The target is bacterial methylthioribose-1-phosphate isomerase.

Target sequence: MDETRPRNQGSQLTAFELGQNGVPHTIIADNTGGHLMQHGMVDMVIVGSDRTTAQGDVANKIGTYLKAVAAFDNGVPFYAALPTFSIDLKIKDGLREIPIETRGEEEIKYMTGLTCDGRTETILIAPEQSRAVNYGFDVTPAHLVTALITERGICKASEEAIKTLFLNQ

Starting antibody Fv, with heavy and light chains each numbered sequentially: VH: QVQLVQSGAEVKKPGASVKVSCKGSGYPVFIAQIHWVRQAPGQRLEWIGEIISYRDTIKYNQKFKGRVTLTVDISASTAYMELSSLRSEDTAVYYCARGFPLGRLDIWGQGTLVTVSS VL: DVVMTQSPLSLPVTPGEPASISCRSSQSLVNRNGVNVLNWYLQKPGQSPQLLIYGVSNRASGVPDRFSGSGSGTDFTLKISRVEAEDVGVYYCMQSLNGLLTFGQGTKVEIK

Co-folded model of the target and the binder:
Amino acid sequence: MDETRPRNQGSQLTAFELGQNGVPHTIIADNTGGHLMQHGMVDMVIVGSDRTTAQGDVANKIGTYLKAVAAFDNGVPFYAALPTFSIDLKIKDGLREIPIETRGEEEIKYMTGLTCDGRTETILIAPEQSRAVNYGFDVTPAHLVTALITERGICKASEEAIKTLFLNQ
Amino acid sequence: QVQLVQSGAEVKKPGASVKVSCKGSGYPVFIAQIHWVRQAPGQRLEWIGEIISYRDTIKYNQKFKGRVTLTVDISASTAYMELSSLRSEDTAVYYCARGFPLGRLDIWGQGTLVTVSS
Amino acid sequence: DVVMTQSPLSLPVTPGEPASISCRSSQSLVNRNGVNVLNWYLQKPGQSPQLLIYGVSNRASGVPDRFSGSGSGTDFTLKISRVEAEDVGVYYCMQSLNGLLTFGQGTKVEIK
């Protein structure tokens, strides 16, 4: 699993929850996935979805699109796991219709952590005069998504399959 | 628990066709690579081809091109291999297998004996 | 066509002793990413093949650590550090360069 810079939700929250449940896991730096896929060390990629369009485009944490492209290039299956309530049937083209939130540049330029003596400190890790841009999400187009995994079943990331998923109750 | 369950043994005459099925249990076959491999009695494993339905790609071993057709029935979660113009040397156990990149065939069906005799 | 050649073709072993199987390809198995695409399978008597080693040296899930793989380019080796009775069967190396799969002849490992 990735560290998920800049907010580090993967290295902080997810690793804690997996450790509490005794699940073997390894934190990797962001962007490490492509290297692992090139070397055959990855069976599949599974991501969440903050929003999925009617045609199967997946909006998720920034960096998801890069993983999908690397998975596609290396023949690794790429899945989006999501509840069906997160599918927005009113939106078809995710790249054109989903607004992508920008966040503060300070999340990029500063790092916050626990010192060895137990204090929380925030430090500058980039030149103060440098500008940073911080997008919270990206959109993975449906053709890069192997399947959607939902509580109603597994289906292709396509308009036809998504419609059928909602009918097969 | 993920399994691949194949259709039963078949006896065919030369010149006929055979269609072997491979049903995914515990996962849909359309989200996986499906490979077909055969083993004639006392012989090595021989790769027939692969189908990746979610990429619309099919690859065949050239030895079988023109005689083999690989398909997937999404609604039935079943992959098929059809071999036509059967000869006695096509007598073999035919396996389906789930594949990952770099030729990793991790789950294999139980095999289907196809016997071609007059 | 990539030709895979195994040696020996028959390997009688004593339980508890090491075993070594050689696999040679007719051309380098290094792909565009610099990875050697060489896998090992075991077919136990009356069973379907099972994956042992992929990418030369990576053990598949559930494979004991007495199995190890090594090599590069055209020459590869599977080692069993201590053969157990359950290890009998036919071992195949397989290449997947360019997405076309070719198996070696197989090495029959049996208890002597």

Every structure and every effect on binding described here is a computed prediction, not a measurement.

## Round 1: heavy 55

Q: What is heavy Arg55Val likely to do to binding?

A: Likely diminish it greatly. In CDR-H2, heavy Arg55 lies against target Phe72 and hydrogen-bonds to its backbone. Valine's short side chain cannot donate that bond, which may be why the variant has no reliable placement on the target.

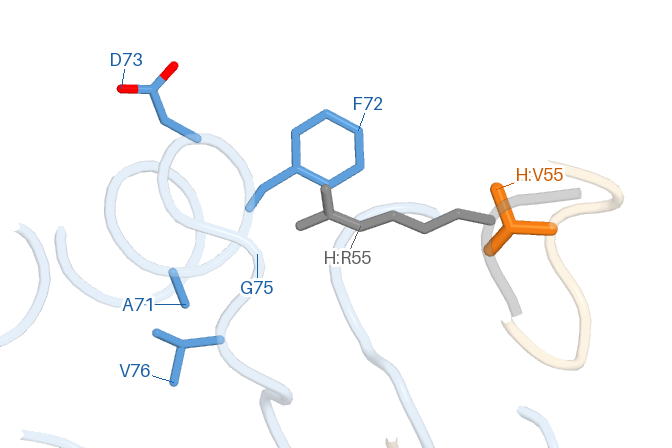
Heavy Arg55Val, laid onto the earlier pose near target Phe72 and Asp73, with the old side chain gray, the new one orange and target residues blue. Each close-up shows one of several predicted models, with close polar atoms joined by dashes; the text counts only contacts that most of the models share.

## Round 2: heavy 101

Q: What is the binding verdict on heavy Pro101Gly?

A: Unfavorable: much weaker predicted binding. This CDR-H3 proline rests against target Asn74, Gly75 and Val76. The variant's contacts are uncertain, but glycine has no side chain and presumably leaves that patch uncovered.

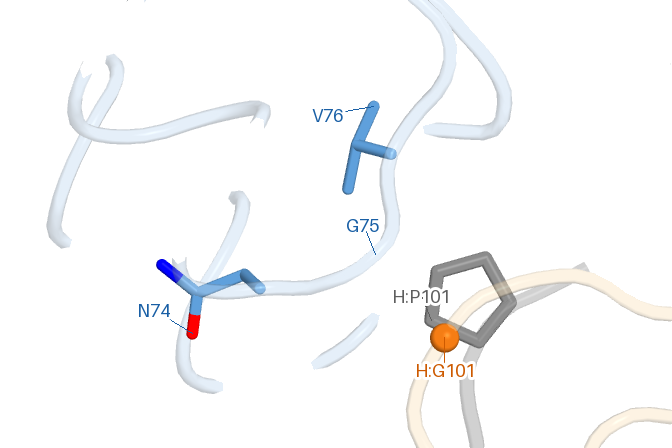
Heavy Pro101Gly beside target Asn74, Gly75 and Val76.

## Round 3: heavy 30, 31 and 100

Q: Were the binder to carry heavy Phe30Trp + Ile31Thr + Phe100Asn, how would it fare against the current lead?

A: Likely worse. In CDR-H1, heavy Phe30 covers target Ile154, Cys155 and Lys156, while heavy Ile31 touches target Tyr79 and Thr146 and makes a backbone hydrogen bond to that tyrosine. Heavy Phe100 in CDR-H3 meets target Asp43. The more polar threonine and asparagine may pack less well, but no dependable pose emerges, and this round cannot separate the replacements.

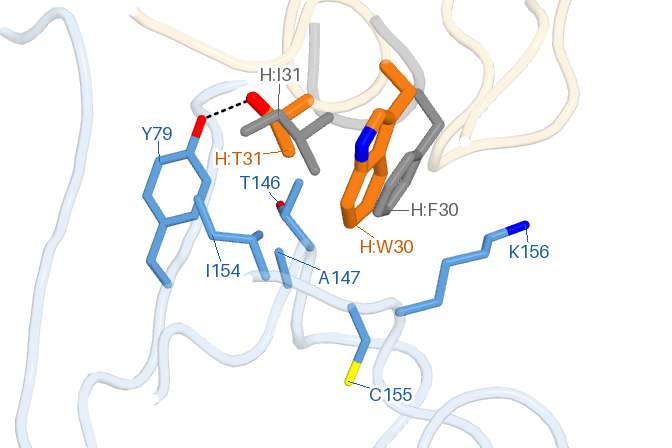
Heavy Phe30Trp + Ile31Thr near target Tyr79, Thr146 and Ile154 to Lys156.

## Round 4: heavy 54

Q: What is heavy Tyr54Gly likely to do to binding?

A: Likely diminish it. Heavy Tyr54 in CDR-H2 leans on target Thr146. Glycine removes the side chain and may loosen the loop, though the variant is modelled too uncertainly to confirm either as the cause.

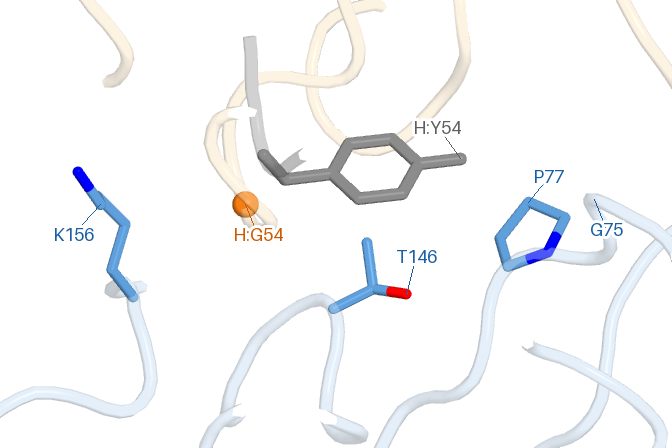
Heavy Tyr54Gly near target Gly75, Pro77 and Thr146.

## Round 5: heavy 104

Q: What is the verdict on heavy Arg104Asn?

A: Unfavorable: binding is predicted to fall sharply. Heavy Arg104 in CDR-H3 forms a salt bridge with target Asp43. Asparagine is shorter and neutral, so loss of the charge pair probably explains why the variant finds no convincing fit.

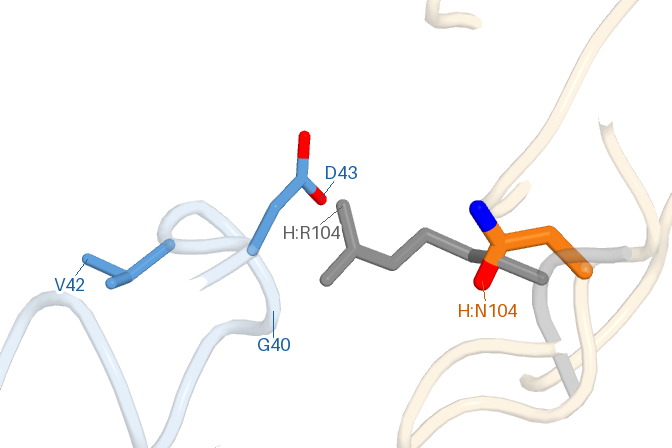
Heavy Arg104Asn beside target Gly40, Val42 and Asp43.

## Round 6: light 35

Q: With light Val35His, how would the binder compare with the current lead?

A: Likely far worse, so the starting design remains the lead. Light Val35 in CDR-L1 sits against target His39, a helix residue. A larger, more polar ring may not fit where the compact valine does, although its position cannot be established.

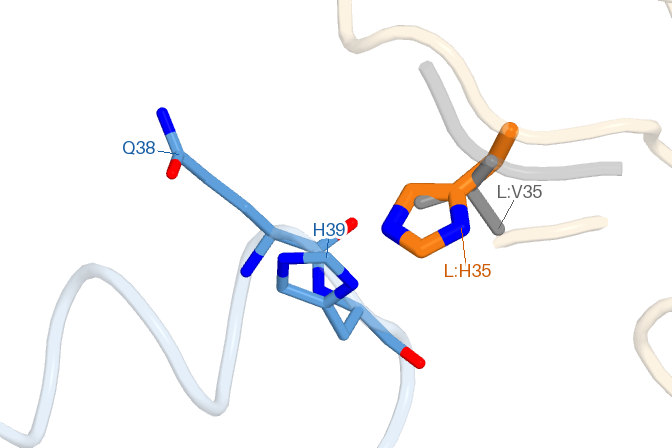
Light Val35His next to target Gln38 and His39.

## Round 7: heavy 30

Q: What is heavy Phe30Trp alone likely to do to binding?

A: Likely enhance it, and it is carried forward. Tryptophan keeps the contacts with target Ile154, Cys155 and Lys156 and adds target Ala147, suggesting that the broader ring covers these strands more fully. The loss in round 3 therefore probably involves one or both of the other replacements.

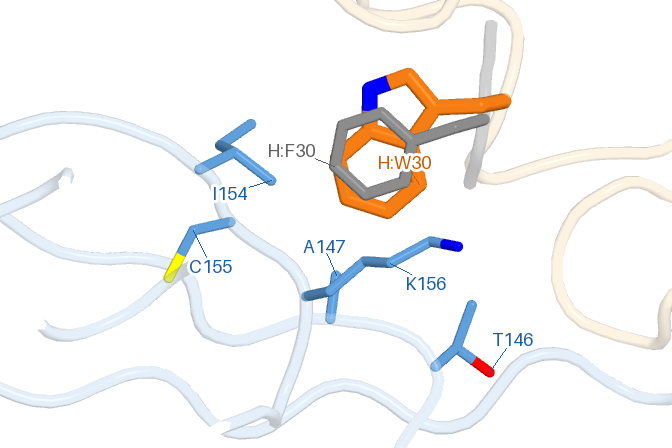
Heavy Phe30Trp with target Ala147, Ile154, Cys155 and Lys156.

## Round 8: heavy 54

Q: What is the binding verdict on heavy Tyr54Ala?

A: Indifferent: no real change is predicted, and the current lead keeps tyrosine. Alanine still touches target Thr146, while the surrounding contacts shift. Target Lys156 gains a hydrogen bond with the heavy Ser53 backbone and a salt bridge with heavy Asp56, and heavy Arg55 switches its hydrogen bond from target Phe72 to Thr146. Heavy Pro28 leaves target Ile154, and heavy Ile31 loses its bond to target Tyr79. Gains and losses appear to cancel.

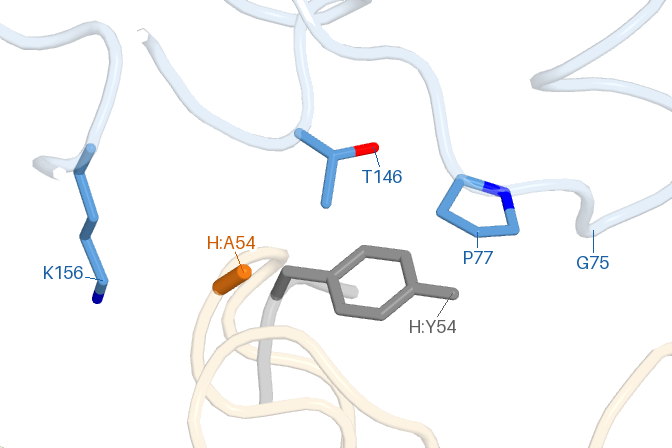
Heavy Tyr54Ala near target Pro77, Thr146 and Lys156.

## Round 9: heavy 54

Q: Were the binder to carry heavy Tyr54Asn, how would it fare?

A: Likely far worse than the current lead, with no trustworthy pose. Tyrosine and alanine both offer target Thr146 a nonpolar surface, whereas glycine offers no side chain and asparagine a polar amide. That surface seems to matter more here than size.

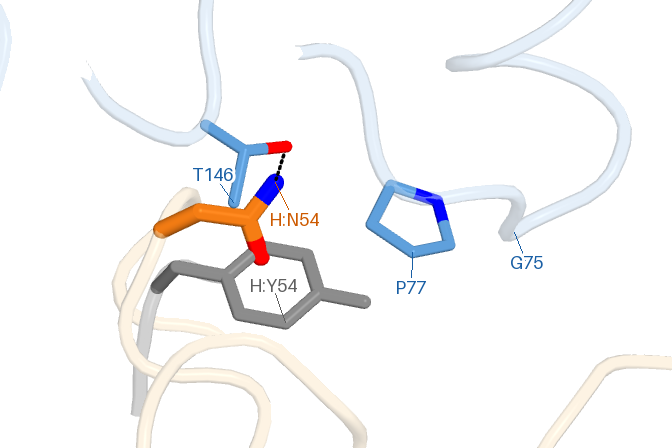
Heavy Tyr54Asn beside target Gly75, Pro77 and Thr146.

## Round 10: heavy 102

Q: What is heavy Leu102Phe likely to do to binding?

A: Likely enhance it, and it joins the current lead. Both side chains at this CDR-H3 position lie on target Gly40, whose exposed backbone may suit a flat ring. Elsewhere, heavy Tyr54 gains contact with target Pro77 and a hydrogen bond to the target Gly75 backbone, and heavy Phe100 reaches target Met44, while light Asn33 loses touch with target Gln38. Some of the benefit may thus be indirect.

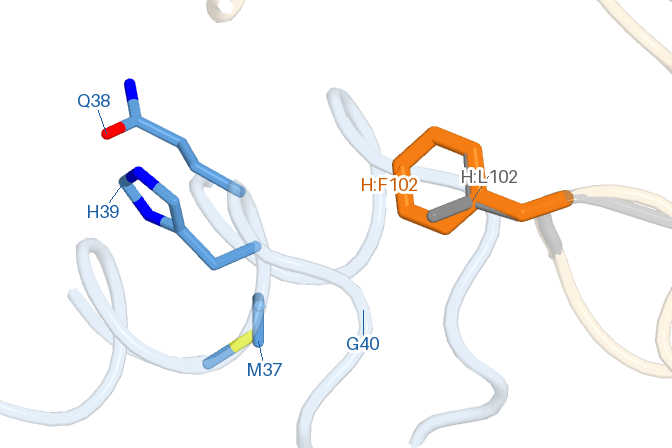
Heavy Leu102Phe with target Met37, Gln38, His39 and Gly40.

## Round 11: heavy 101 and 104, light 54

Q: What is the verdict on heavy Pro101Arg + heavy Arg104Lys + light Tyr54Phe?

A: Favorable: stronger predicted binding, and all three are carried forward. Heavy Arg101 keeps proline's contacts with target Gly75 and Val76, also touches Asn74, and hydrogen-bonds to the backbones of target Met37 and Asn74. Heavy Lys104 preserves the salt bridge to target Asp43. In the framework, light Tyr54 only grazes target Gly40, and phenylalanine makes no consistent contact. Heavy Tyr54 loses its bond to target Gly75. The arginine's new bonds could contribute, but no single replacement can be credited.

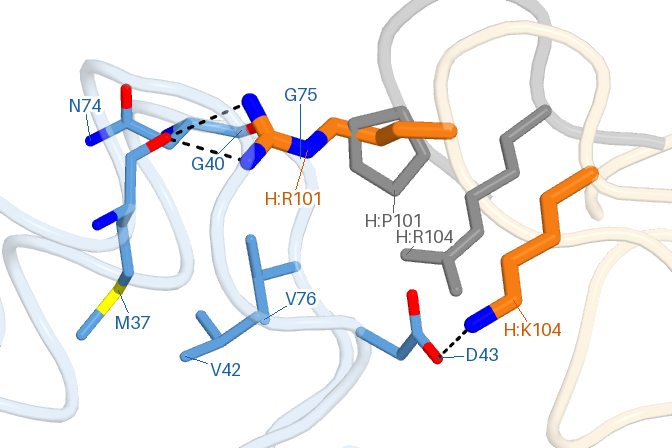
Heavy Pro101Arg + Arg104Lys near target Met37, Asp43 and Asn74 to Val76.

## Round 12: heavy 101

Q: How would a binder carrying heavy Arg101Tyr compare with the current lead?

A: Likely worse. Tyrosine still touches target Asn74 but gives up arginine's hydrogen bonds and its contacts with target Gly75 and Val76. Heavy Phe102 gains target His39, while heavy Lys104 keeps its salt bridge but sits less snugly against target Asp43. The rigid ring may be the wrong shape for this patch.

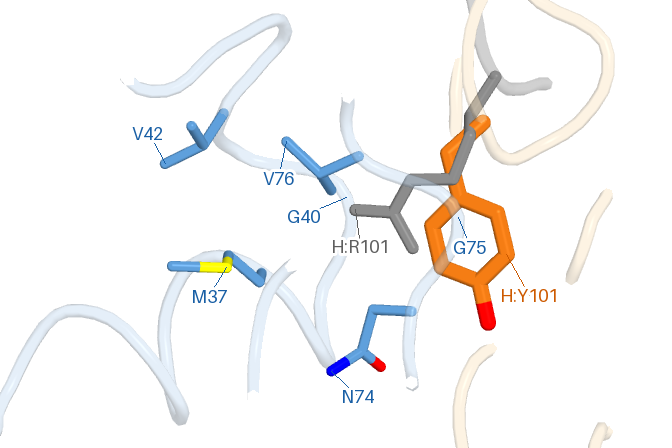
Heavy Arg101Tyr with target Met37, Asn74, Gly75 and Val76.

## Round 13: heavy 30

Q: What is heavy Trp30Phe likely to do to binding?

A: Likely nothing, so tryptophan stays. Phenylalanine loses target Ile154 but holds Ala147, Cys155 and Lys156. In the starting design it does not reach target Ala147, which may explain why tryptophan has an advantage in round 7 but not here.

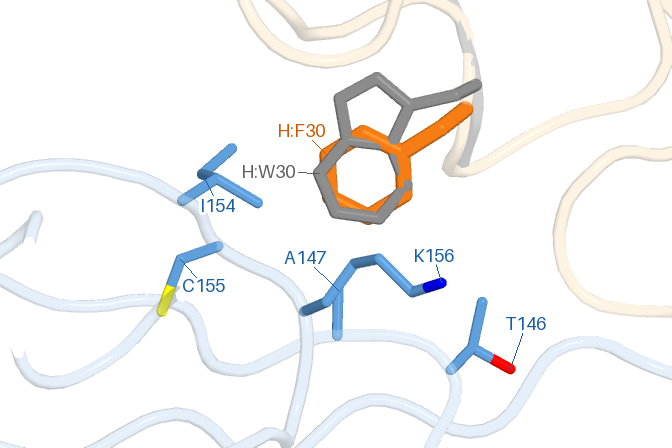
Heavy Trp30Phe beside target Ala147, Ile154, Cys155 and Lys156.

## Round 14: heavy 101

Q: What is the binding verdict on heavy Arg101Ile?

A: Favorable: stronger binding is expected, and this variant becomes the current lead. Isoleucine gives up the hydrogen bonds and the contact with target Asn74, yet still covers target Gly75 and Val76. Its neighbor, heavy Phe102, now also reaches target Gln38 and His39. A compact nonpolar side chain may seat the loop well enough to outweigh the lost bonds.

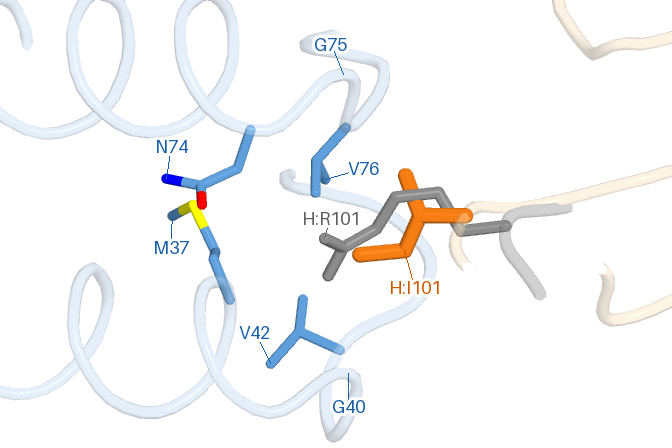
Heavy Arg101Ile with target Met37, Asn74, Gly75 and Val76.

## Round 15: heavy 104

Q: Were the binder to carry heavy Lys104Glu, how would it fare?

A: Likely far worse than the current lead. Lysine pairs with target Asp43, whereas glutamate would bring like charges together. The variant cannot be placed with confidence, but this result and round 5 both suggest a need for positive charge here.

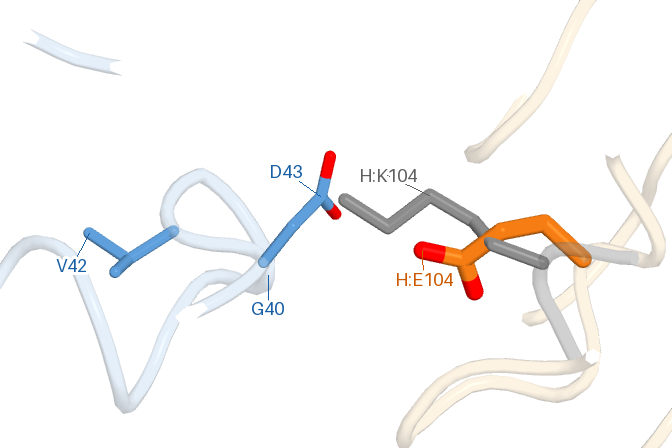
Heavy Lys104Glu near target Gly40, Val42 and Asp43.

## Round 16: heavy 30 and 31, light 54

Q: What is heavy Trp30Leu + heavy Ile31Met + light Phe54Tyr likely to do to binding?

A: Likely diminish it greatly, so none is kept. Heavy Trp30 spans target Ala147 and Ile154 to Lys156, heavy Ile31 holds target Tyr79, and light Phe54 at most brushes target Gly40. A smaller leucine and a more flexible methionine may weaken CDR-H1 packing, but the new contacts are unresolved and the blame cannot be divided.

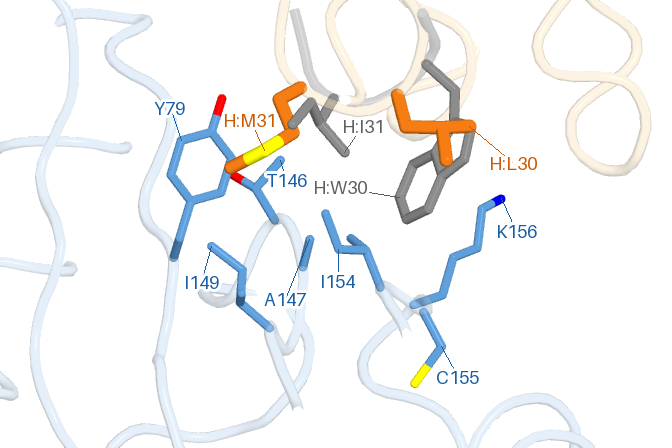
Heavy Trp30Leu + Ile31Met, laid onto the earlier pose near target Tyr79, Ala147 and Ile154 to Lys156.

## The overall lead

The round 14 design ranks highest, with predicted binding far better than the start and a moderately confident interface. It carries heavy Phe30Trp + Pro101Ile + Leu102Phe + Arg104Lys, together with light Tyr54Phe.

Final sequence: VH: QVQLVQSGAEVKKPGASVKVSCKGSGYPVWIAQIHWVRQAPGQRLEWIGEIISYRDTIKYNQKFKGRVTLTVDISASTAYMELSSLRSEDTAVYYCARGFIFGKLDIWGQGTLVTVSS VL: DVVMTQSPLSLPVTPGEPASISCRSSQSLVNRNGVNVLNWYLQKPGQSPQLLIFGVSNRASGVPDRFSGSGSGTDFTLKISRVEAEDVGVYYCMQSLNGLLTFGQGTKVEIK

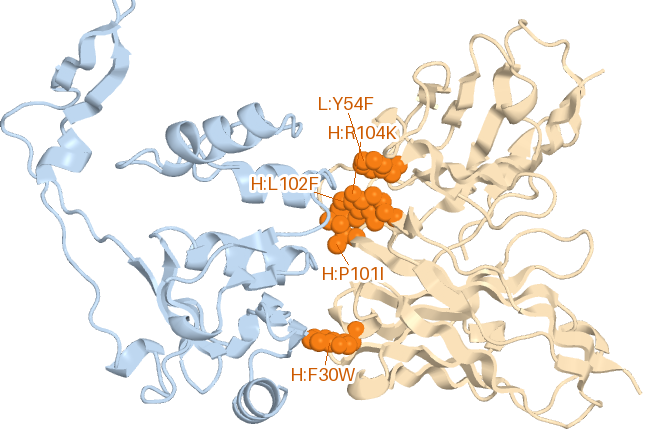
The whole final complex, with the target pale blue, the binder pale orange and side chains that differ from the start as orange spheres.

## What this target wants

In CDR-H3, the predictions favor lysine or arginine at heavy 104 facing target Asp43, phenylalanine at heavy 102 over target Gln38 to Gly40, and a side chain at heavy 101 that covers target Gly75 and Val76, with isoleucine the best of those tried. Heavy Phe100 adds contact with target Asp43, Met44 and Pro77, though it is never varied alone.

In the other loops, they favor an aromatic ring at heavy 30, tyrosine or alanine at heavy 54, arginine at heavy 55 to reach the target Phe72 backbone, and compact valine at light 35 against target His39. Heavy Ile31 is worth keeping beside target Tyr79, although the evidence comes only from combined replacements.

The predictions argue against asparagine or glutamate at heavy 104, glycine or tyrosine at heavy 101, glycine or asparagine at heavy 54, valine at heavy 55 and histidine at light 35.